A nanobody on the strand edge of an IrrE N-terminal-like domain

Start with a tyrosine. It sits on a strand of the target, with a broad aromatic ring and a polar hydroxyl, so a binder can either pack against it or hydrogen-bond to it. The target is an IrrE N-terminal-like domain-containing protein from Clostridium, and the sequence used may be one domain of it.

Target sequence: MNIKQEKRARNWAYEKLIGIVELINAYKKGVQDKHELADYLGVTEVFLEEAISYYHSKYGVNYRIDNYVVYFDPLAILEIF

That tyrosine is Y71. On one side of it lie the target's N62, R64 and V69, also on strands. On the other side is a greasy hollow lined by L23, A26, Y27 and L37 from helices and L75 and I77 from the edge beyond. The loop residues D73 and P74 lie nearby, and Q32 and D33 form another polar patch.

The binder is a nanobody, numbered here sequentially along its chain.

Starting design: QVQLQESGGGLVQPGGSLRLSCAASGSISSSYIMGWYRQTPGNQRELVATISSGGNTLYADSLKGRFTISRENAENTVYLQMNSLKPEDTAIYYCKYTDSDTAFGGPHYWGQGTQVTVSS

The predicted pose of the binder on its target:
């Protein structure tokens, strides 16, 4: 597997294991710290940090979906209303 | 605990400008998001603009580039420059501080609000 294919597989895994909707669901359930969030998502804290960095490179510094804004650096969720 | 001190609100004619400021004090983290929401009577607070401690900004689409948020690095102070003000911008403007030491930001702190009135 070449470097391009390895990156695509890793990026696919980030999106499959750590969906932005699942980040919002964790926020709505009151998950408060990074260890808790990694446990909620079933991933390591290192993998979570890599996924957030991936989303930062993909979408830029923030991403709007429904009534939420997700910041990727630092990770935060804000409600528009 | 974080305390927020807002200033700069007031009465202005349509087309005019105001600059709001919000100074954060207390247990300020190295990673935070500060910003402004506004509220009219009978409505929910709505996002106006945010800025992270790293300088990344977001604006509500409805403001059409008339507002600029900025921050003073050394003082944990954010500013909202409001230009070309319209009567529909009349609202109480609230500063918000979100600590980013948690997974998603929080706890959240709000200022007391400052009234902006745009009237001829």
């Amino acid at each position: 597997m070449n470097i391009k294919q390895e990156k695509r597989a890793r990026n696919w895994a980030y999106e499959k294991l750590i969906g932005i909707v699942e980040l919002i669901n964790a926020y709505k359930k009151g998950v408060q710290d990074k260890h808790e969030l990694a446990d909620y998502l079933g991933v390591t804290e290192v993998f979570l940090e890599e996924a957030i960095s991936y989303y930062h490179s993909k979408y830029g510094v923030n991403y709007r979906i429904d009534n939420y804004v997700v910041y990727f650096d630092p990770l935060a969720i804000l409600e528009i209303f | 605990q974080v305390q927020l001190q807002e200033s700069g609100g007031g009465l202005v004619q349509p087309g005019g400008s105001l600059r709001l400021s919000c100074a954060a004090s207390g247990s300020i983290s190295s990673s935070y998001i500060m910003g402004w929401y506004r509220q009219t009577p009978g409505n929910q607070r709505e996002l106006v603009a945010t800025i992270s401690s790293g300088g990344n900004t977001l604006y509500a689409d409805s403001l059409k580039g008339r507002f600029t948020i900025s921050r003073e690095n050394a003082e944990n102070t954010v500013y909202l420059q409001m230009n070309s003000l319209k009567p529909e911008d009349t609202a109480i403007y609230y500063c918000k501080y979100t600590d980013s030491d948690t997974a998603f930001g929080g706890p959240h702190y709000w200022g007391q609000g400052t009234q902006v009135t745009v009237s001829s």

In the starting model, the binder's F104, in CDR3, filled the greasy hollow. I33 in CDR1 packed on Y71, T50 in CDR2 hydrogen-bonded to it, and L58 in CDR2 packed on V69. D61, in the framework, made a salt bridge with R64. All of these structures and effects were computed by a prediction model, and none has been confirmed by experiment. Each mutant was compared with the template, meaning the best design so far.

The first mutant was F104→L. The old phenylalanine packed on L23, A26, Y27, V31, L37, L75 and I77. The mutation was predicted to be beneficial, so L104 entered the template. Leucine kept most of those contacts, giving up L23, and its backbone now paired with that of I77. A smaller apolar side chain probably suited the hollow while allowing that pairing.

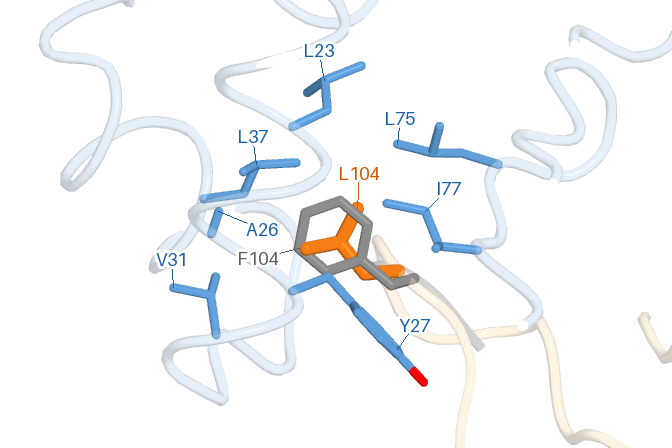
F104→L in CDR3, with the old side chain in gray, the new one in orange and target residues including Y27, L37, L75 and I77 in blue. Only one of the repeated predictions is pictured each time, with dashes for its possible hydrogen bonds; the text counts only contacts that most of the models share.

Next came S31→N + I33→L + L58→P + T98→N. In the template, S31 only grazed P74, I33 packed on Y71 and L78, L58 packed on N62 and V69, and T98 packed on L78. The combined mutant was predicted to bind far more weakly, and the template stayed as it was. The model could not place the new side chains reliably, so their contacts can't be read. Nor can the damage be assigned to any one mutation from this result.

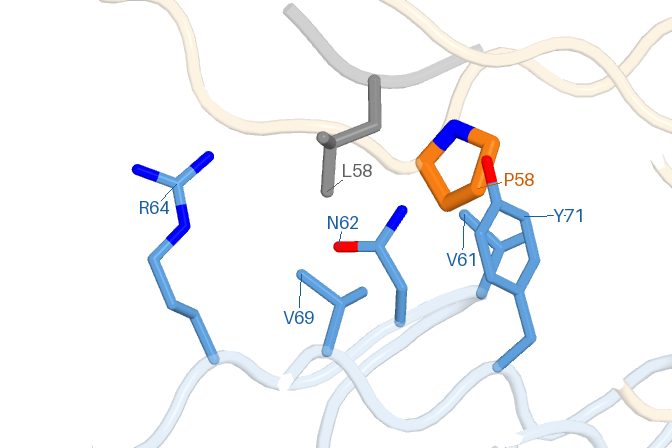
L58→P in CDR2, with the variant laid onto the earlier design's pose, near the target's V61, N62, R64, V69 and Y71.

Another mutant combined S31→N + T50→P + S100→T + G105→L. T50 had hydrogen-bonded to Y71 and packed on L78, S100 had packed on P74, and S31 and G105 had made only slight contact, G105 with L75 and A76. The modelled interaction got much weaker, and the template was kept. No trustworthy new contacts emerged. Proline has no hydroxyl with which to replace T50's hydrogen bond, which may have contributed, but the other mutations could matter as much.

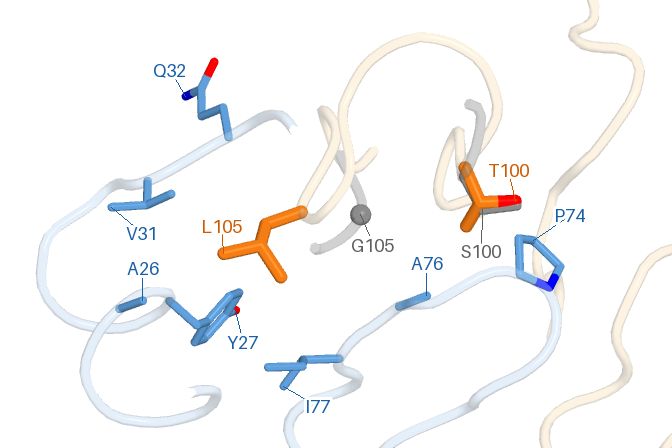
G105→L and S100→T in CDR3, near target residues including Y27, Q32, P74 and I77.

S31→K was then tested alone. The serine had little to do beyond brushing P74. This mutation was predicted to be deleterious, though not drastically so, and S31 remained. The lysine did pack on P74, and Y37 gained packing on F81. Against that, E46 lost its packing on F81, N56 its hydrogen bond to the backbone of D73, and L58 its packing on N62. The new charge found no opposite charge in this model, so it may not have repaid those losses.

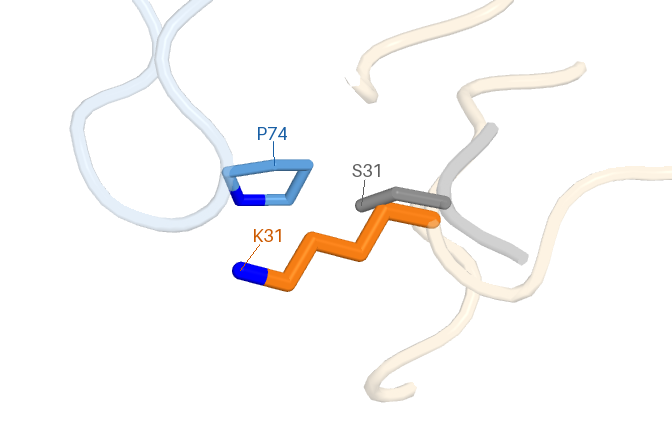
S31→K in CDR1, beside the target's P74.

The mutant I33→L changed only the branching of an apolar side chain, one that packed on Y71 and L78. It was expected to hurt binding badly, and I33 stayed in the template. The mutant's pose was too uncertain to show what replaced the old contacts. Since leucine is just as greasy and the same size, shape is the likelier issue.

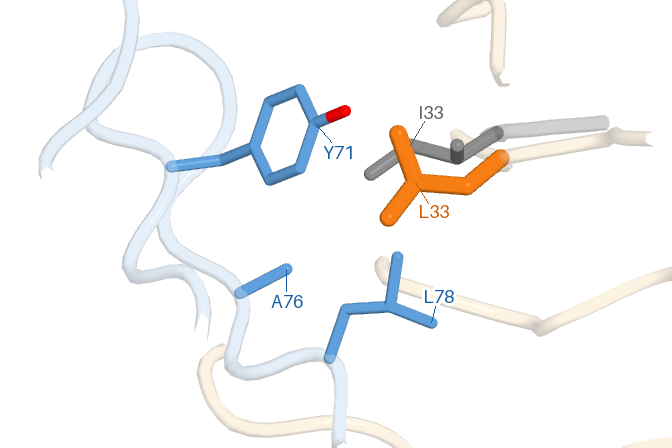
I33→L in CDR1, near the target's Y71, A76 and L78.

S31→E + A103→P + L104→I + G105→L came next. A103 paired its backbone with that of Q32 and packed on D33, K34 and L37. L104 occupied the greasy hollow and paired with the backbone of I77, while S31 and G105 touched the target lightly. The combination was predicted to be damaging, and none of it was carried forward. Its new contacts could not be resolved. Proline is poorly suited to backbone hydrogen bonding, a plausible problem at position 103, but the mutations were not separated.

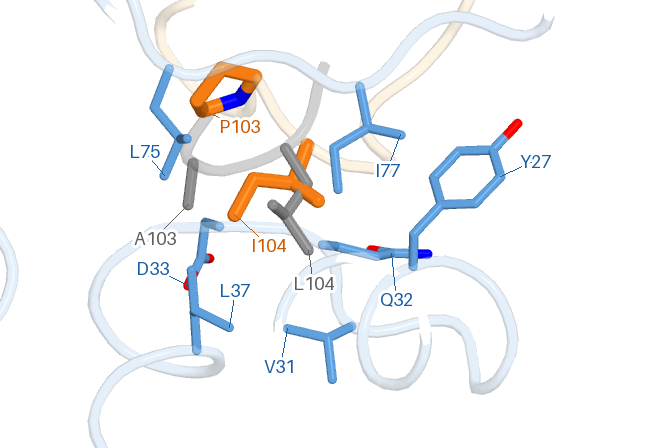
L104→I and A103→P in CDR3, near target residues including Y27, Q32, L37 and I77.

The following mutant, L58→Q, replaced the leucine that packed on N62 and V69. The prediction was a large loss of binding, and L58 was retained. No dependable pose was available for the glutamine. A polar amide was probably a poor substitute for an apolar side chain against V69.

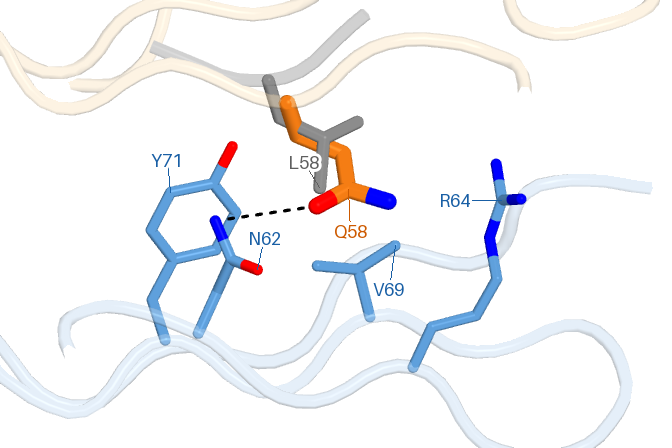
L58→Q in CDR2, near the target's N62, R64, V69 and Y71.

At G105, which lay lightly against L75 and A76, the mutation was G105→I. The modelled interaction got weaker, and glycine stayed. Isoleucine packed on Q32, but A103 lost both its backbone pairing with Q32 and its packing on L37. The added bulk may have pushed the loop away from contacts it already had.

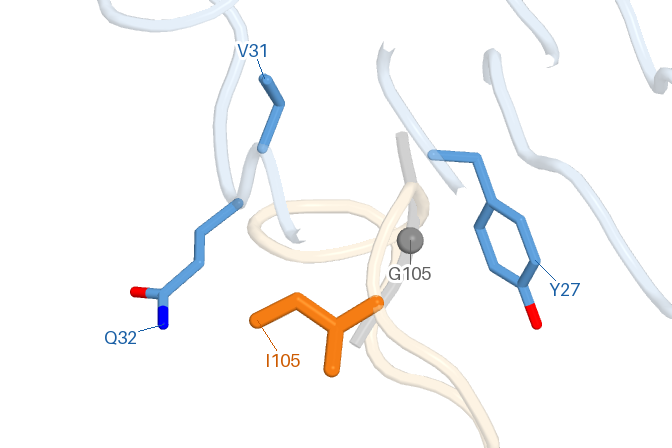
G105→I in CDR3, with the old binder laid onto the new pose, near the target's Y27, V31 and Q32.

L58→R brought a long, charged side chain to the place where leucine packed on N62 and V69. It was predicted to bind far more weakly, so the template again kept L58. The arginine's position was not modelled with confidence. Like the glutamine, it put a polar group where an apolar one had been packing, and that is the simplest shared explanation.

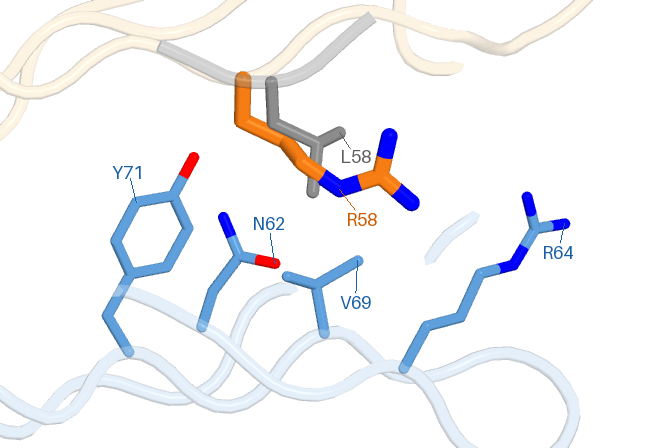
L58→R in CDR2, near the target's N62, R64, V69 and Y71.

T50→N + N56→S + L58→P + A103→G altered several contacts together. T50 hydrogen-bonded to Y71 and packed on L78. N56 packed on V61 and hydrogen-bonded to the backbone of D73. L58 packed on N62 and V69, and A103 held Q32 through its backbone while packing on D33, K34 and L37. The group was predicted to be highly damaging and was dropped. With no reliable pose and no mutation isolated, the cause stays open.

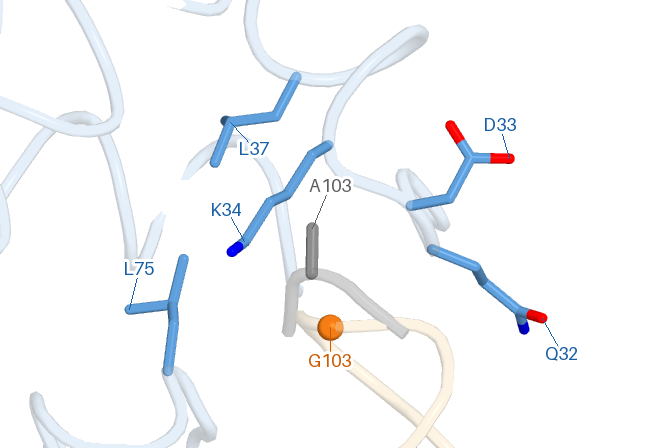
A103→G in CDR3, near the target's Q32, D33, K34, L37 and L75.

In the mutant G105→Y, a large aromatic side chain replaced the glycine that grazed L75 and A76. Binding was expected to suffer severely, and G105 stayed. The model gave no clear account of where the tyrosine went. As with isoleucine, bulk is the likely difficulty.

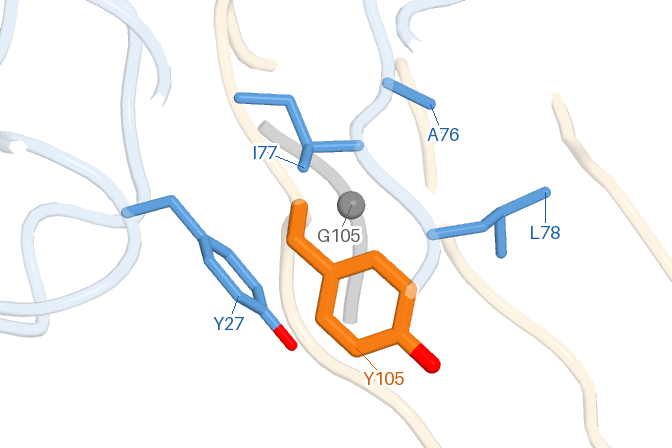
G105→Y in CDR3, near the target's Y27, A76, I77 and L78.

T57→N exchanged one small polar residue for another in CDR2. The threonine touched N62 and Y71 only lightly. The mutation was predicted to be neutral, and the template kept T57. The asparagine made the same light contacts, which fits the lack of change.

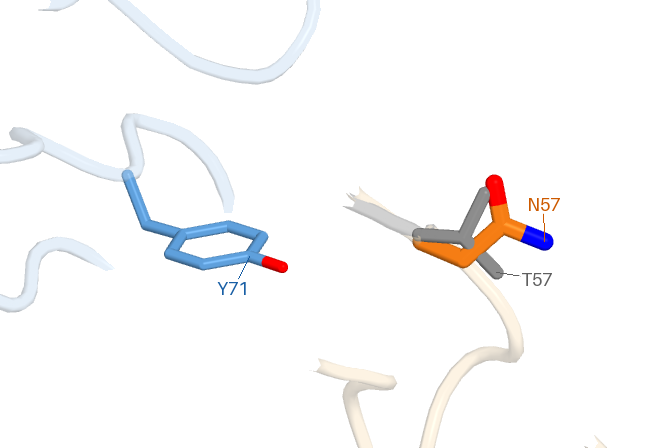
T57→N in CDR2, beside the target's Y71.

S100→H introduced a larger, ring-bearing side chain where serine packed on P74. It was predicted to be deleterious, and S100 was kept. Histidine held P74 and added packing on A76, yet N56 lost its hydrogen bond to the backbone of D73 and A103 lost its packing on L37. The larger ring may have gained local contact at its neighbours' expense.

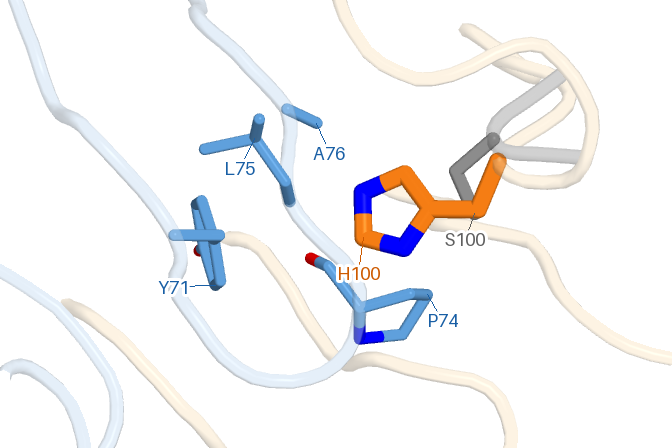
S100→H in CDR3, near the target's Y71, P74, L75 and A76.

With N56→F, an aromatic ring replaced an asparagine that packed on V61 and hydrogen-bonded to the backbone of D73. The modelled interaction became weaker, and N56 stayed. Phenylalanine still packed on V61, but its side chain cannot hydrogen-bond, so the link to D73 was gone. L58 also lost its packing on N62.

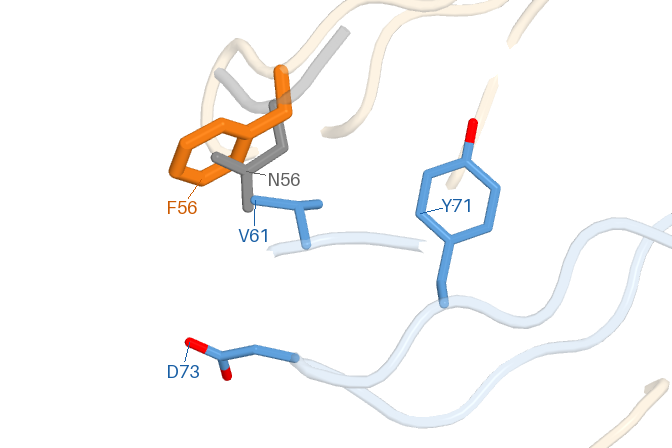
N56→F in CDR2, near the target's V61, Y71 and D73.

T102→R was made in CDR3, where the threonine touched Q32 and L75 only slightly. The mutation was predicted to be advantageous, and R102 joined L104 in the template. The arginine packed on Q32 and hydrogen-bonded to it. A longer, polar side chain probably made better use of that polar neighbour.

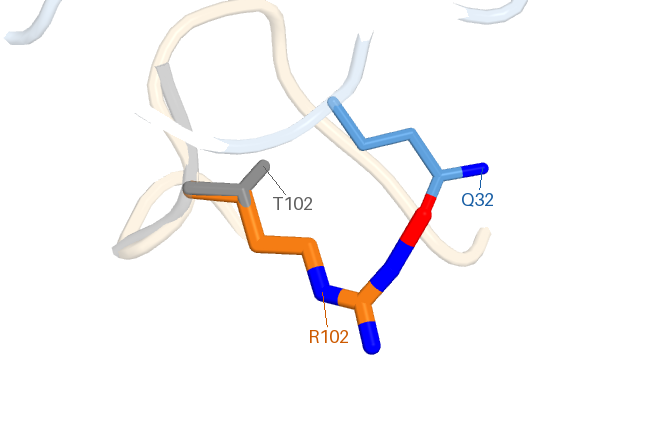
T102→R in CDR3, beside the target's Q32.

The mutant S52→N changed a CDR2 serine that made slight contact with Y71. It was predicted to be tolerated, with essentially no change, and S52 stayed in the template. Asparagine packed on Y71, while S100 lost its packing on P74. That gain and loss may have roughly cancelled.

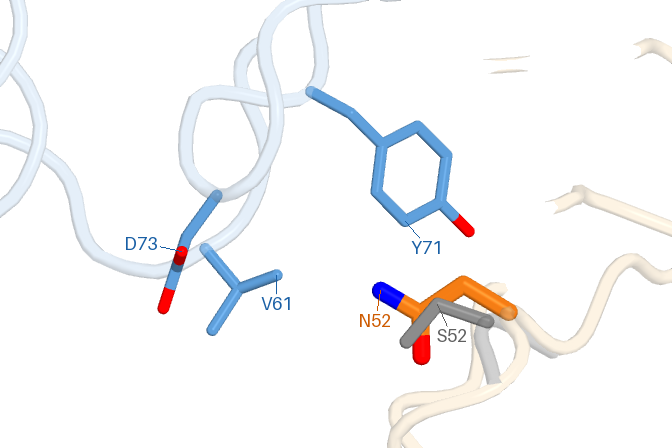
S52→N in CDR2, near the target's V61, Y71 and D73.

Next, S31→K + S52→N + L58→F + D101→K were combined. S31 grazed P74, S52 lightly touched Y71, L58 packed on N62 and V69, and D101 had no steady contact with the target. The combined mutant was predicted to bind much more tightly, and all of its mutations entered the template. K31 packed on D73 and P74 and formed a salt bridge with D73. N52 packed on Y71 and hydrogen-bonded to the backbone of D73. F58 packed on N62, R64 and V69, while K101 still had no steady contact. Elsewhere, I33 gained P74 and the backbone of G105 paired with that of L75, but Y37, E46 and L104 each lost a contact. Opposite charges at K31 and D73 offer a likely reason for part of the gain. Still, S31→K had looked harmful alone and S52→N neutral, both in earlier templates, so the benefit belongs to the group.

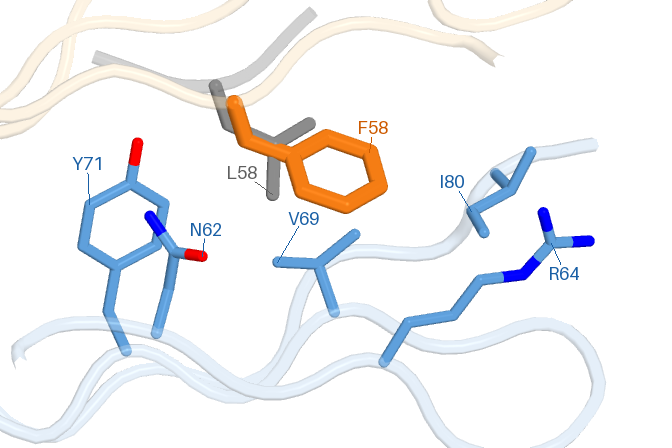
L58→F in CDR2, near the target's N62, R64, V69, Y71 and I80.

N52→H was tested in this new template, where N52 packed on Y71 and hydrogen-bonded to the backbone of D73. The mutation was predicted to be strongly deleterious, and N52 remained. Histidine kept that hydrogen bond and packed on V61, Y71 and D73. Y37 also regained its hydrogen bond to the backbone of E79. However, I33 lost P74 and L78, and T50 lost its packing on Y71. The bulkier ring may have disturbed its neighbours, though the contacts alone hardly explain so large a drop.

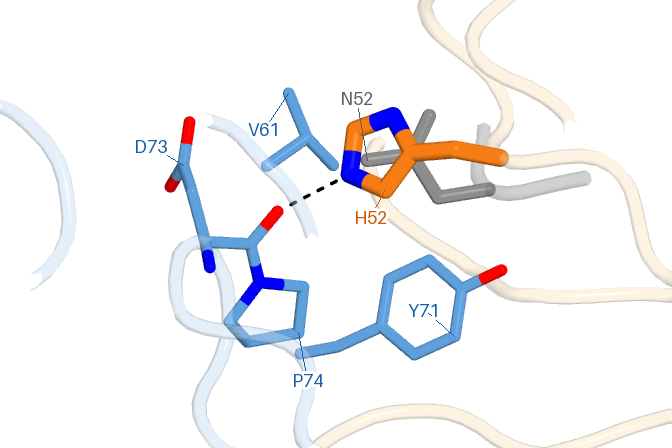
N52→H in CDR2, near the target's V61, Y71, D73 and P74.

Another combination was T50→L + N56→M + F58→L + L104→Y. T50 hydrogen-bonded to Y71 and packed on it, N56 packed on V61, F58 packed on N62, R64 and V69, and L104 filled the greasy hollow while pairing with the backbone of I77. The modelled interaction got far weaker, and the template was unchanged. L50 packed on Y71 and L78 but could not replace the threonine's hydrogen bond. M56 held V61, whereas L58 kept only V69. Y104 stayed in the hollow and hydrogen-bonded to the backbones of L23 and Y27, but the pairing with I77 disappeared. Any of these losses might matter, and the combination doesn't separate them.

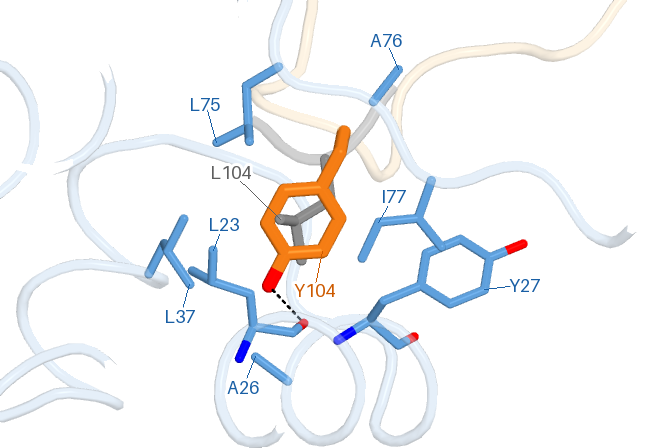
L104→Y in CDR3, near target residues including L23, Y27, L37, L75 and I77.

The best design overall was therefore the template carrying S31→K, S52→N, L58→F, D101→K, T102→R and F104→L. It was predicted to bind much more tightly than the starting design.

Final design: QVQLQESGGGLVQPGGSLRLSCAASGSISSKYIMGWYRQTPGNQRELVATINSGGNTFYADSLKGRFTISRENAENTVYLQMNSLKPEDTAIYYCKYTDSKRALGGPHYWGQGTQVTVSS

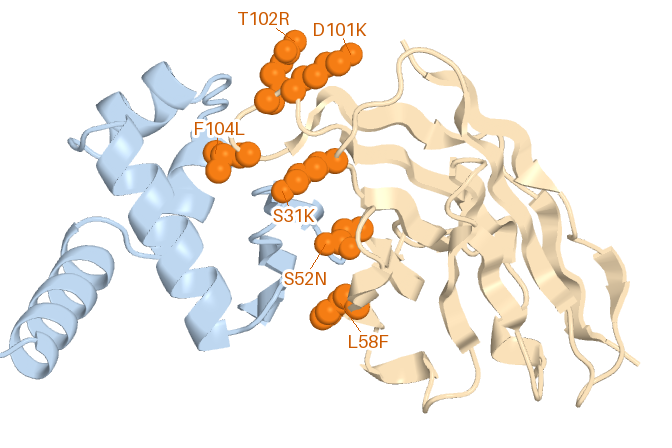
The whole final complex, with the target in pale blue, the binder in pale orange and the side chains that differ from the start as orange spheres.

What, then, does this target want from a binder? In these predictions, position 104 favored a leucine in the hollow formed by A26, Y27, L37, L75 and I77. Phenylalanine did less well in a direct comparison, while isoleucine and tyrosine appeared only in failed combinations. Position 58 favored an apolar side chain over V69. Glutamine and arginine were both poor there. Phenylalanine belonged to the most successful combination, but its own contribution was never isolated.

Near Y71, the predictions favored keeping I33, since even leucine was costly, and keeping T50, whose hydroxyl can hydrogen-bond. The evidence on T50 is weaker because its replacements always came in groups. Around D73 and P74, K31 and N52 worked well together, with lysine supplying a charge opposite to D73. That advice depends on context, because neither mutation helped alone. Histidine at 52 is best avoided, as are phenylalanine at 56 and histidine at 100.

At Q32, the predictions favored a long polar side chain such as R102, beside an A103 that keeps its backbone pairing. G105 should stay small, since isoleucine and tyrosine each weakened the modelled interaction. The broader lesson is to match apolar surface with well-shaped apolar side chains, give D73 and Q32 suitable partners, and check that a new contact doesn't cost the neighbours theirs.